# Nanobody recognition of a plasmid maintenance system killer

The target was the bacterial plasmid maintenance system killer protein.

Target sequence: MIRTIKHTGLKRLFERDETKGLPADKIKRIKAILFALETATSPEQLNLFPGARVHPLKGDLKGYWSASVSGNWRIIFRYDEGDVYDVDLVDYH

Starting nanobody: QVQLQESGGGLVQAGGSLRLSCAASGYDGILDLAGWYRQAPGKEREFVAAITADGRTKYADSVKGRFTISRDNAKNTVYLQMNSLKPEDTAVYYCAAVVTEGGRGLLYWGQGTQVTVSS

All structures and binding outcomes described here were predicted by computation, and none came from an assay.

## CDR3 and the target helix

The first step, p.Gly105Pro in the binder's CDR3 (numbered sequentially along the chain), lowered predicted affinity. Gly105 had only grazed target Lys28, Arg29, Ala32 and Phe49, yet the proline variant could not be placed reliably. Proline restricts the backbone and adds bulk, either of which may have disturbed the loop. The starting design remained the parent.

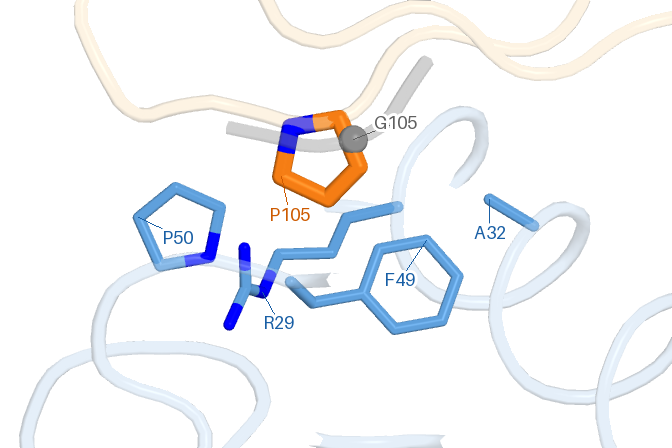
Binder p.Gly105Pro laid onto the parent's pose, with the old residue in gray, the new side chain in orange and target Arg29, Ala32, Phe49 and Pro50 in blue. In every panel, a dashed line is a polar contact in that particular model; a bond that most other predictions lack is treated as absent in the text.

Predicted affinity was higher with p.Ala96Val, at the base of CDR3. Both alanine and valine lay against target Phe35, and valine's extra methyl groups probably covered the aromatic ring better. Binder Phe47 and Ala50 also came into contact with that ring, while binder Glu44 reached target Glu15. This variant became the parent.

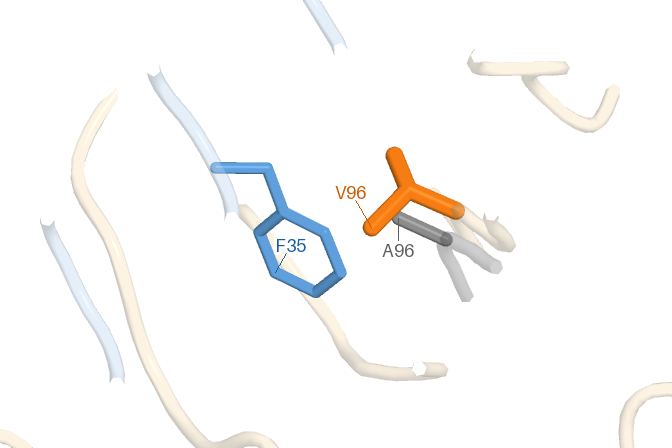
Binder p.Ala96Val beside target Phe35.

At the other end of CDR3, p.Tyr108Phe left predicted affinity about the same. Either ring rested against target Lys28, suggesting that the tyrosine hydroxyl contributed little. The parent kept Tyr108.

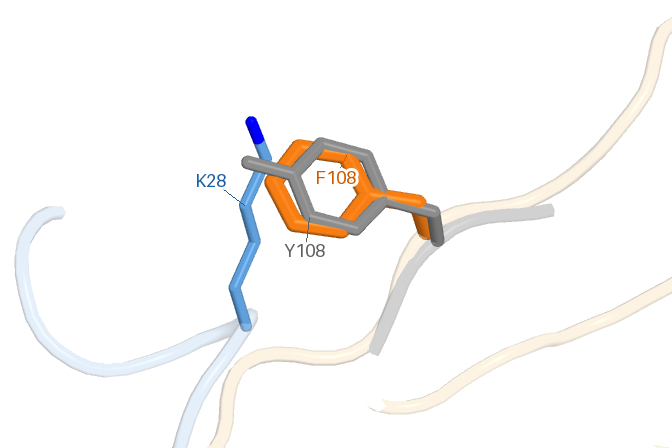
Binder p.Tyr108Phe beside target Lys28.

With p.Gly105Asn, predicted affinity was much lower. In the Val96 parent, the backbone of Gly105 formed a hydrogen bond to target Arg29, whereas the variant had no dependable binding mode. Asparagine tolerates many of the turns that glycine adopts, so lack of room for a side chain was a plausible cause.

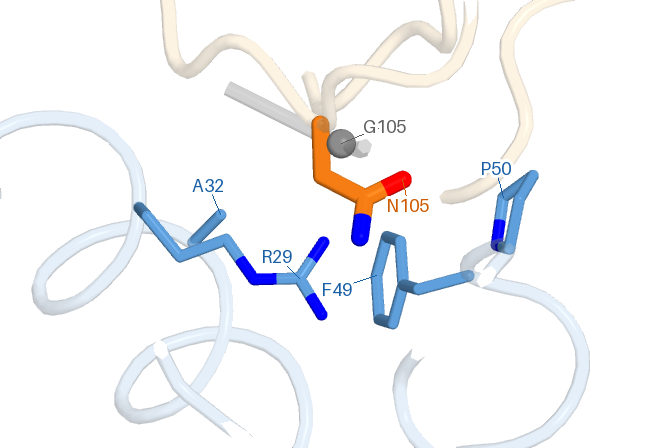
Binder p.Gly105Asn among target Arg29, Ala32, Phe49 and Pro50.

The neighboring change, p.Leu106Lys, also lowered predicted affinity sharply. Leu106 had lain along target Lys28 and Arg29, whose long side chains offer nonpolar surface beneath their charged tips. Lysine would have brought another positive charge to this pair, and repulsion may explain why no convincing complex emerged.

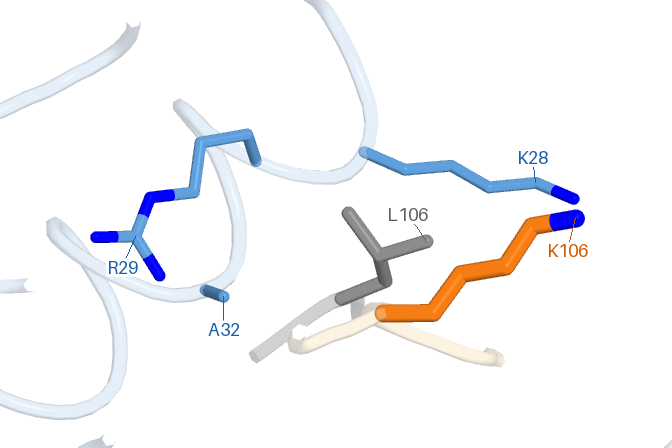
Binder p.Leu106Lys overlaid on the parent's pose, with target Lys28, Arg29 and Ala32.

## CDR2 and CDR3 along the helix face

In CDR2, p.Ala50Val gave a much lower predicted affinity. Ala50 had touched target Phe35 and Thr39, and with valine the binder's placement became uncertain. The same substitution had helped at binder position 96, beside the same target ring, but here a single methyl group apparently filled the available space.

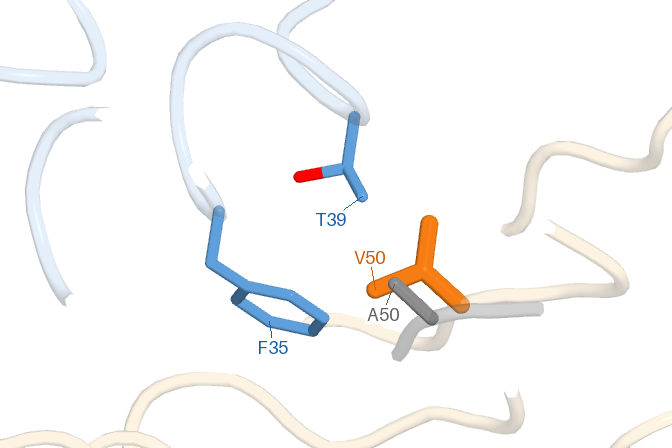
Binder p.Ala50Val with target Phe35 and Thr39.

Predicted affinity was likewise far lower for p.Ala50Glu. No trustworthy arrangement replaced alanine's fit against target Phe35 and Thr39. Glutamate probably crowded the site, with the added cost of stripping water from a carboxylate.

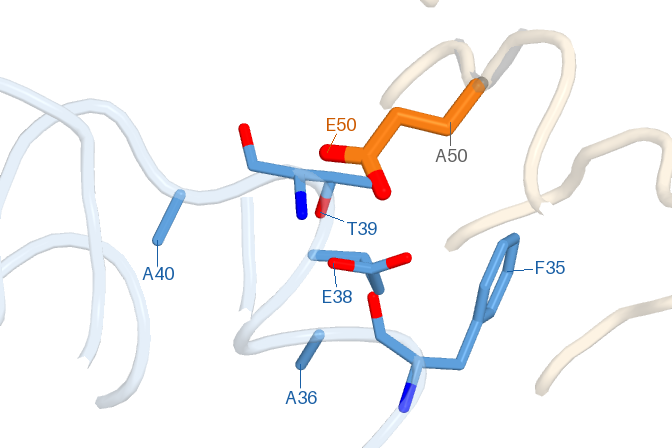
Binder p.Ala50Glu set on the parent's pose, near target Phe35, Glu38 and Thr39.

Back in CDR3, p.Gly105Arg brought predicted affinity far below the parent's. Glycine's backbone hydrogen bond to target Arg29 gave way to a poorly defined complex. Repulsion between the two arginines could have contributed, but neutral replacements had also fared badly, pointing to size or backbone geometry as the shared problem.

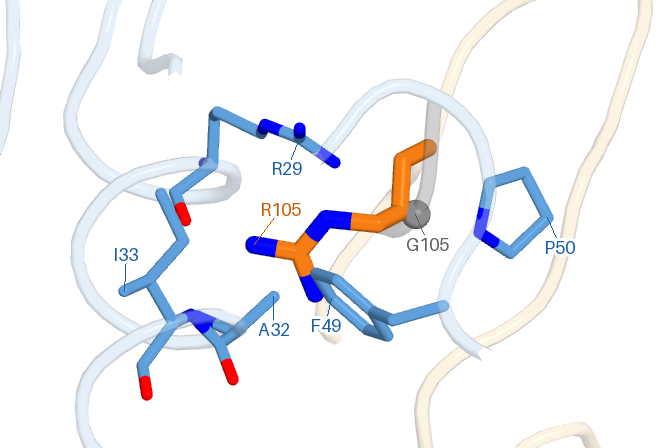
Binder p.Gly105Arg overlaid on the parent's pose, with target Arg29, Ala32, Ile33, Phe49 and Pro50.

The CDR2 change p.Ala50Tyr lowered predicted affinity greatly. An aromatic ring might in principle have stacked on target Phe35, but the variant found no reliable orientation. Branched, charged and aromatic replacements had now behaved alike, consistent with a tight space against target Phe35 and Thr39. Ala50 stayed.

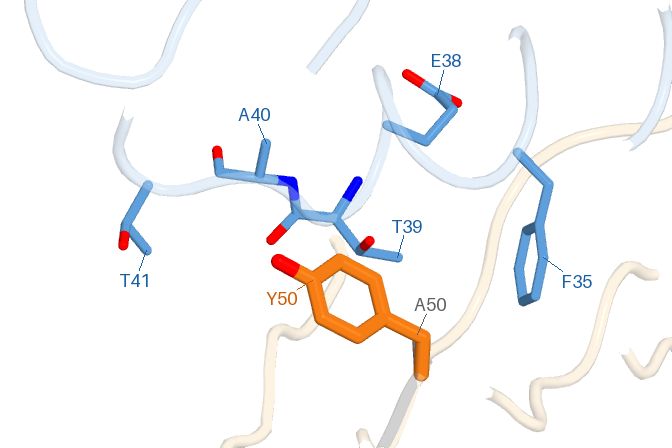
Binder p.Ala50Tyr set on the parent's pose, near target Phe35, Glu38, Thr39 and Ala40.

When p.Gly105Pro was applied to the Val96 parent, predicted affinity was much lower. The complex was again ill defined, where glycine had supported a backbone hydrogen bond to target Arg29. The penalty appeared in both parents, suggesting that the need for glycine was local to this part of the loop.

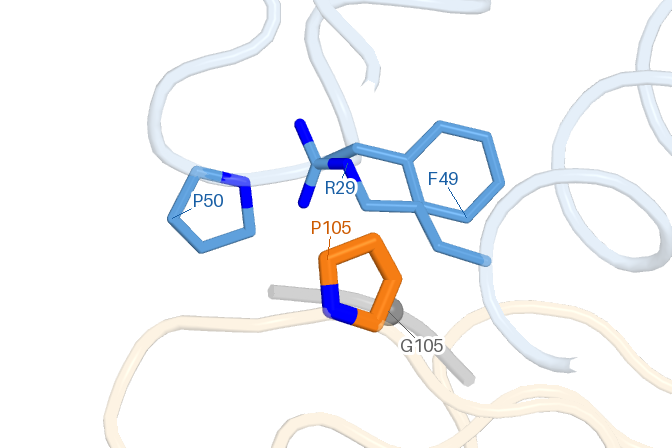
Binder p.Gly105Pro with target Arg29, Phe49 and Pro50.

Two residues along, p.Leu107Trp produced a large drop in predicted affinity. Leu107 had shared a main-chain hydrogen bond with target Lys28 and leaned on target Lys31, Ala32 and Phe35. The tryptophan variant could not be positioned with confidence, probably because the indole was too bulky to lie so close to the helix.

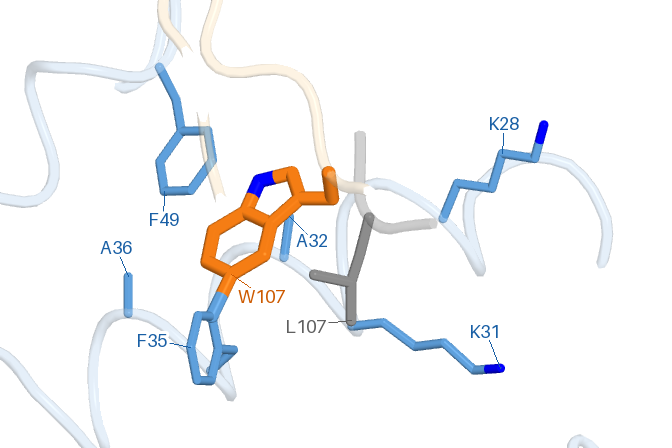
Binder p.Leu107Trp among target Lys28, Lys31, Ala32 and Phe35.

At the same position, p.Leu107Ala produced a much higher predicted affinity. Alanine preserved the main-chain bond to target Lys28 and the contacts with Lys31 and Ala32, but no longer reached Phe35. Binder Phe47 also lost touch with target Phe35, as did binder Arg104 with target Arg29. These losses did not explain the gain, although the tryptophan result suggested that a small side chain relieved crowding. The design with Val96 and Ala107 became the parent.

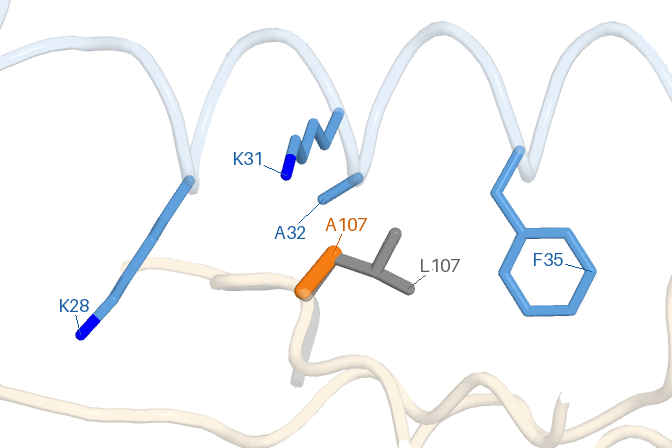
Binder p.Leu107Ala among target Lys28, Lys31, Ala32 and Phe35.

## CDR1

In CDR1, p.Ile30Pro made no appreciable difference to predicted affinity. Neither residue engaged the target consistently, and the loop seemed able to accommodate proline at this point. The change was not carried forward.

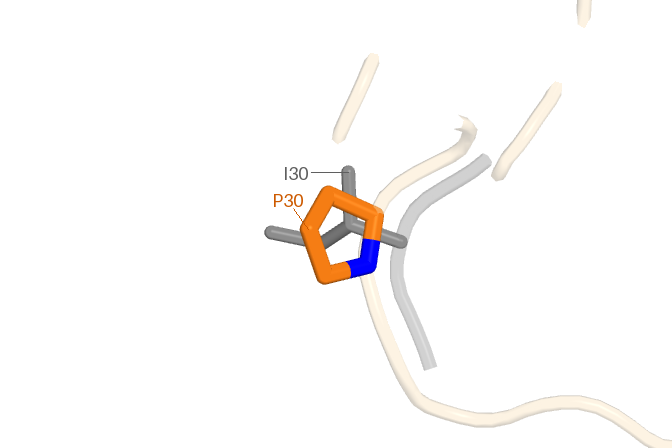
Binder p.Ile30Pro, with no target residue near enough to be drawn.

Predicted affinity was far lower after p.Gly35Tyr, at the end of CDR1. Binder Gly35 had made only glancing contact with target Phe35, and tyrosine left the binding mode unresolved. Glycine may have mattered chiefly for the space it left to the target's ring.

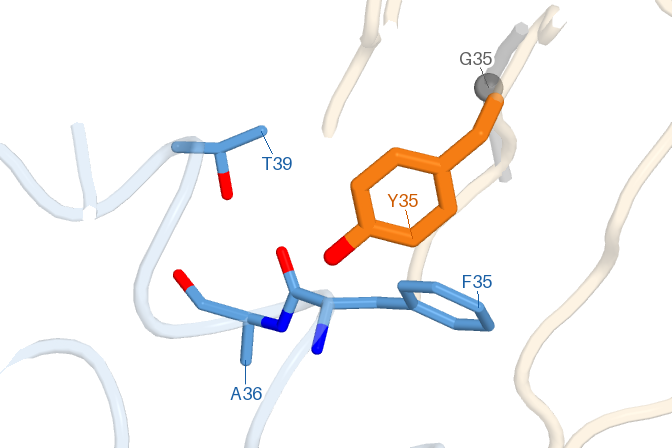
Binder p.Gly35Tyr with target Phe35, Ala36 and Thr39.

A smaller replacement, p.Gly35Asn, also lowered predicted affinity steeply and gave no credible complex. Even a modest polar side chain appeared to intrude where glycine had just brushed target Phe35. The parent retained Gly35.

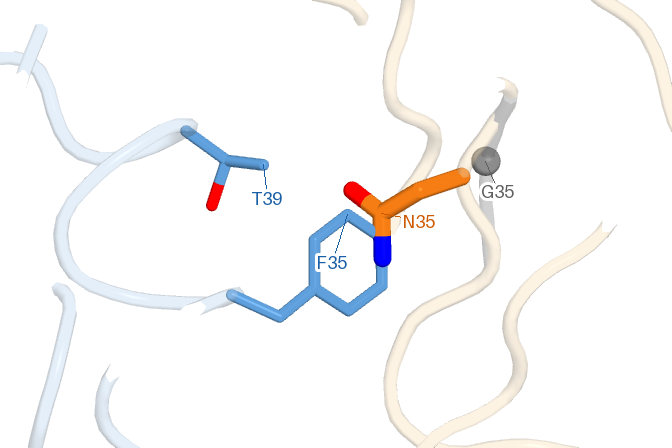
Binder p.Gly35Asn overlaid on the parent's pose, with target Phe35 and Thr39.

## The target loop around Phe49

The CDR3 change p.Val98Thr left predicted affinity essentially level. Valine had contacted target Ala32, Phe35 and Phe49, while threonine, similar in shape but more polar, kept only Ala32 and Phe49. Elsewhere, binder Gly103 and Gly105 gained main-chain hydrogen bonds with target Gly51 and Pro50, respectively, and binder Arg104 again met target Arg29. These gains may have offset the lost packing, but Val98 remained in the parent.

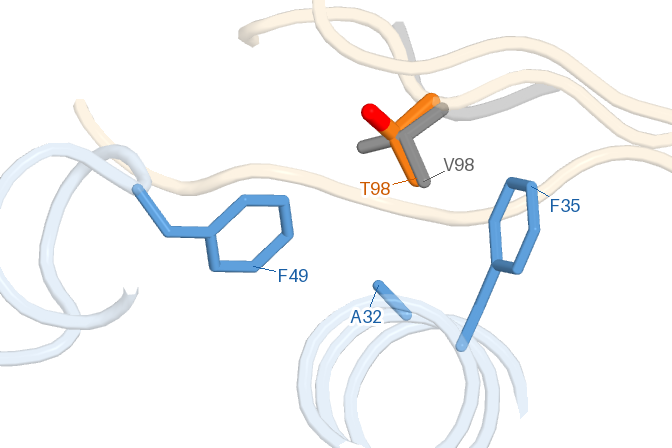
Binder p.Val98Thr with target Ala32, Phe35 and Phe49.

With p.Val98Ile, predicted affinity was lower. Isoleucine touched target Ala32, Phe35 and Phe49 just as valine had, so the contacts offered no explanation. Taken with the threonine result, the decline suggested a site more sensitive to extra volume than to a little polarity.

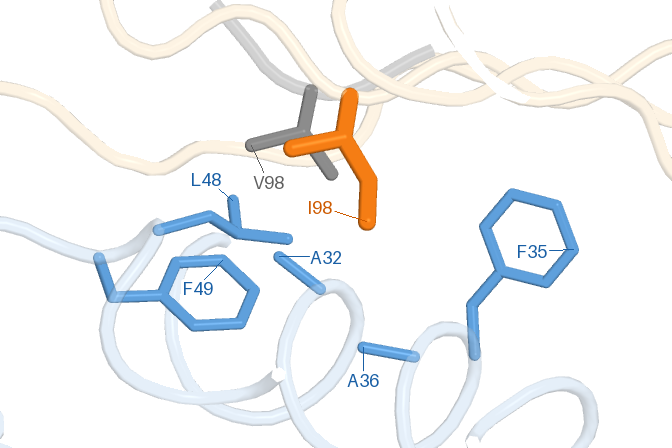
Binder p.Val98Ile among target Ala32, Phe35, Ala36, Leu48 and Phe49.

With p.Asp32Asn in CDR1, predicted affinity was higher. Aspartate had scarcely reached target Pro50, whereas asparagine settled against target Phe49. Binder Leu33 gained contact with target Leu48, and binder Phe47 lost contact with target Thr39. A neutral amide was probably easier than a carboxylate to place beside this nonpolar loop. The change was kept.

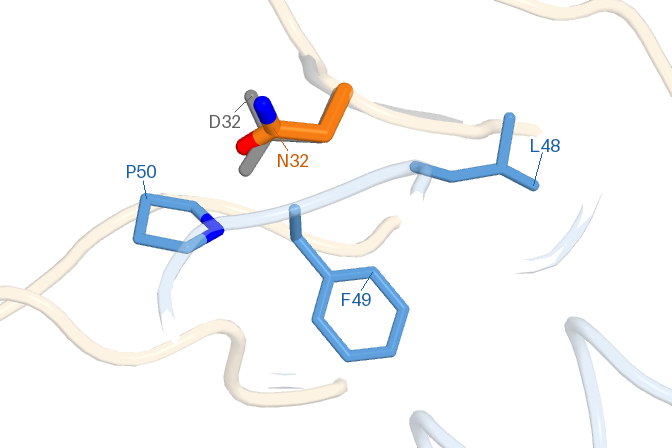
Binder p.Asp32Asn beside target Leu48, Phe49 and Pro50.

## The interface as a whole

The best design combined p.Asp32Asn, p.Ala96Val and p.Leu107Ala. Its predicted affinity was much higher than that of the starting nanobody, and its interface was modelled with moderate confidence.

Final nanobody: QVQLQESGGGLVQAGGSLRLSCAASGYDGILNLAGWYRQAPGKEREFVAAITADGRTKYADSVKGRFTISRDNAKNTVYLQMNSLKPEDTAVYYCVAVVTEGGRGLAYWGQGTQVTVSS

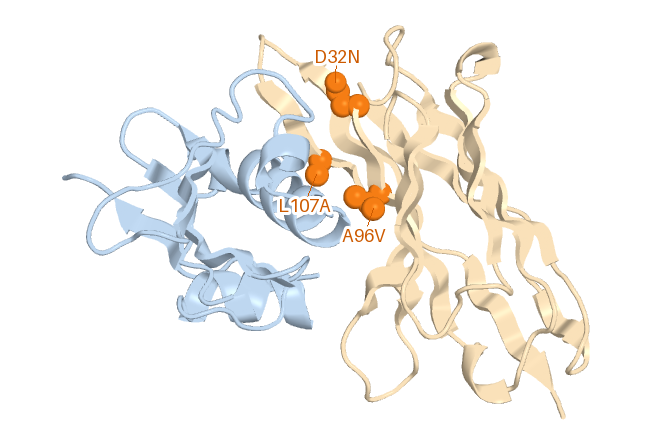
The final complex, with the target in pale blue, the binder in pale orange and the side chains that differ from the start as orange spheres.

The predictions favored a closely fitted nonpolar surface around target Phe35, formed by binder Leu33, Tyr37, Ala50, Val96 and Val98. Each site had its own size preference: valine at binder position 96, valine or threonine at 98, alanine at 50 and glycine at nearby 35. Binder Asn32, Leu33, Val98 and Thr100 covered the target loop from Leu48 to Pro50, with a neutral amide preferred over an acid at binder position 32.

Along the helix from target Lys28 to Ala32, the favored CDR3 made backbone hydrogen bonds through the small Gly105 and Ala107, supported by nonpolar Leu106 and an aromatic ring at 108. The predictions argued against replacing binder Gly35 or Gly105, putting a positive charge at 106, or adding bulk at 50, 98 or 107.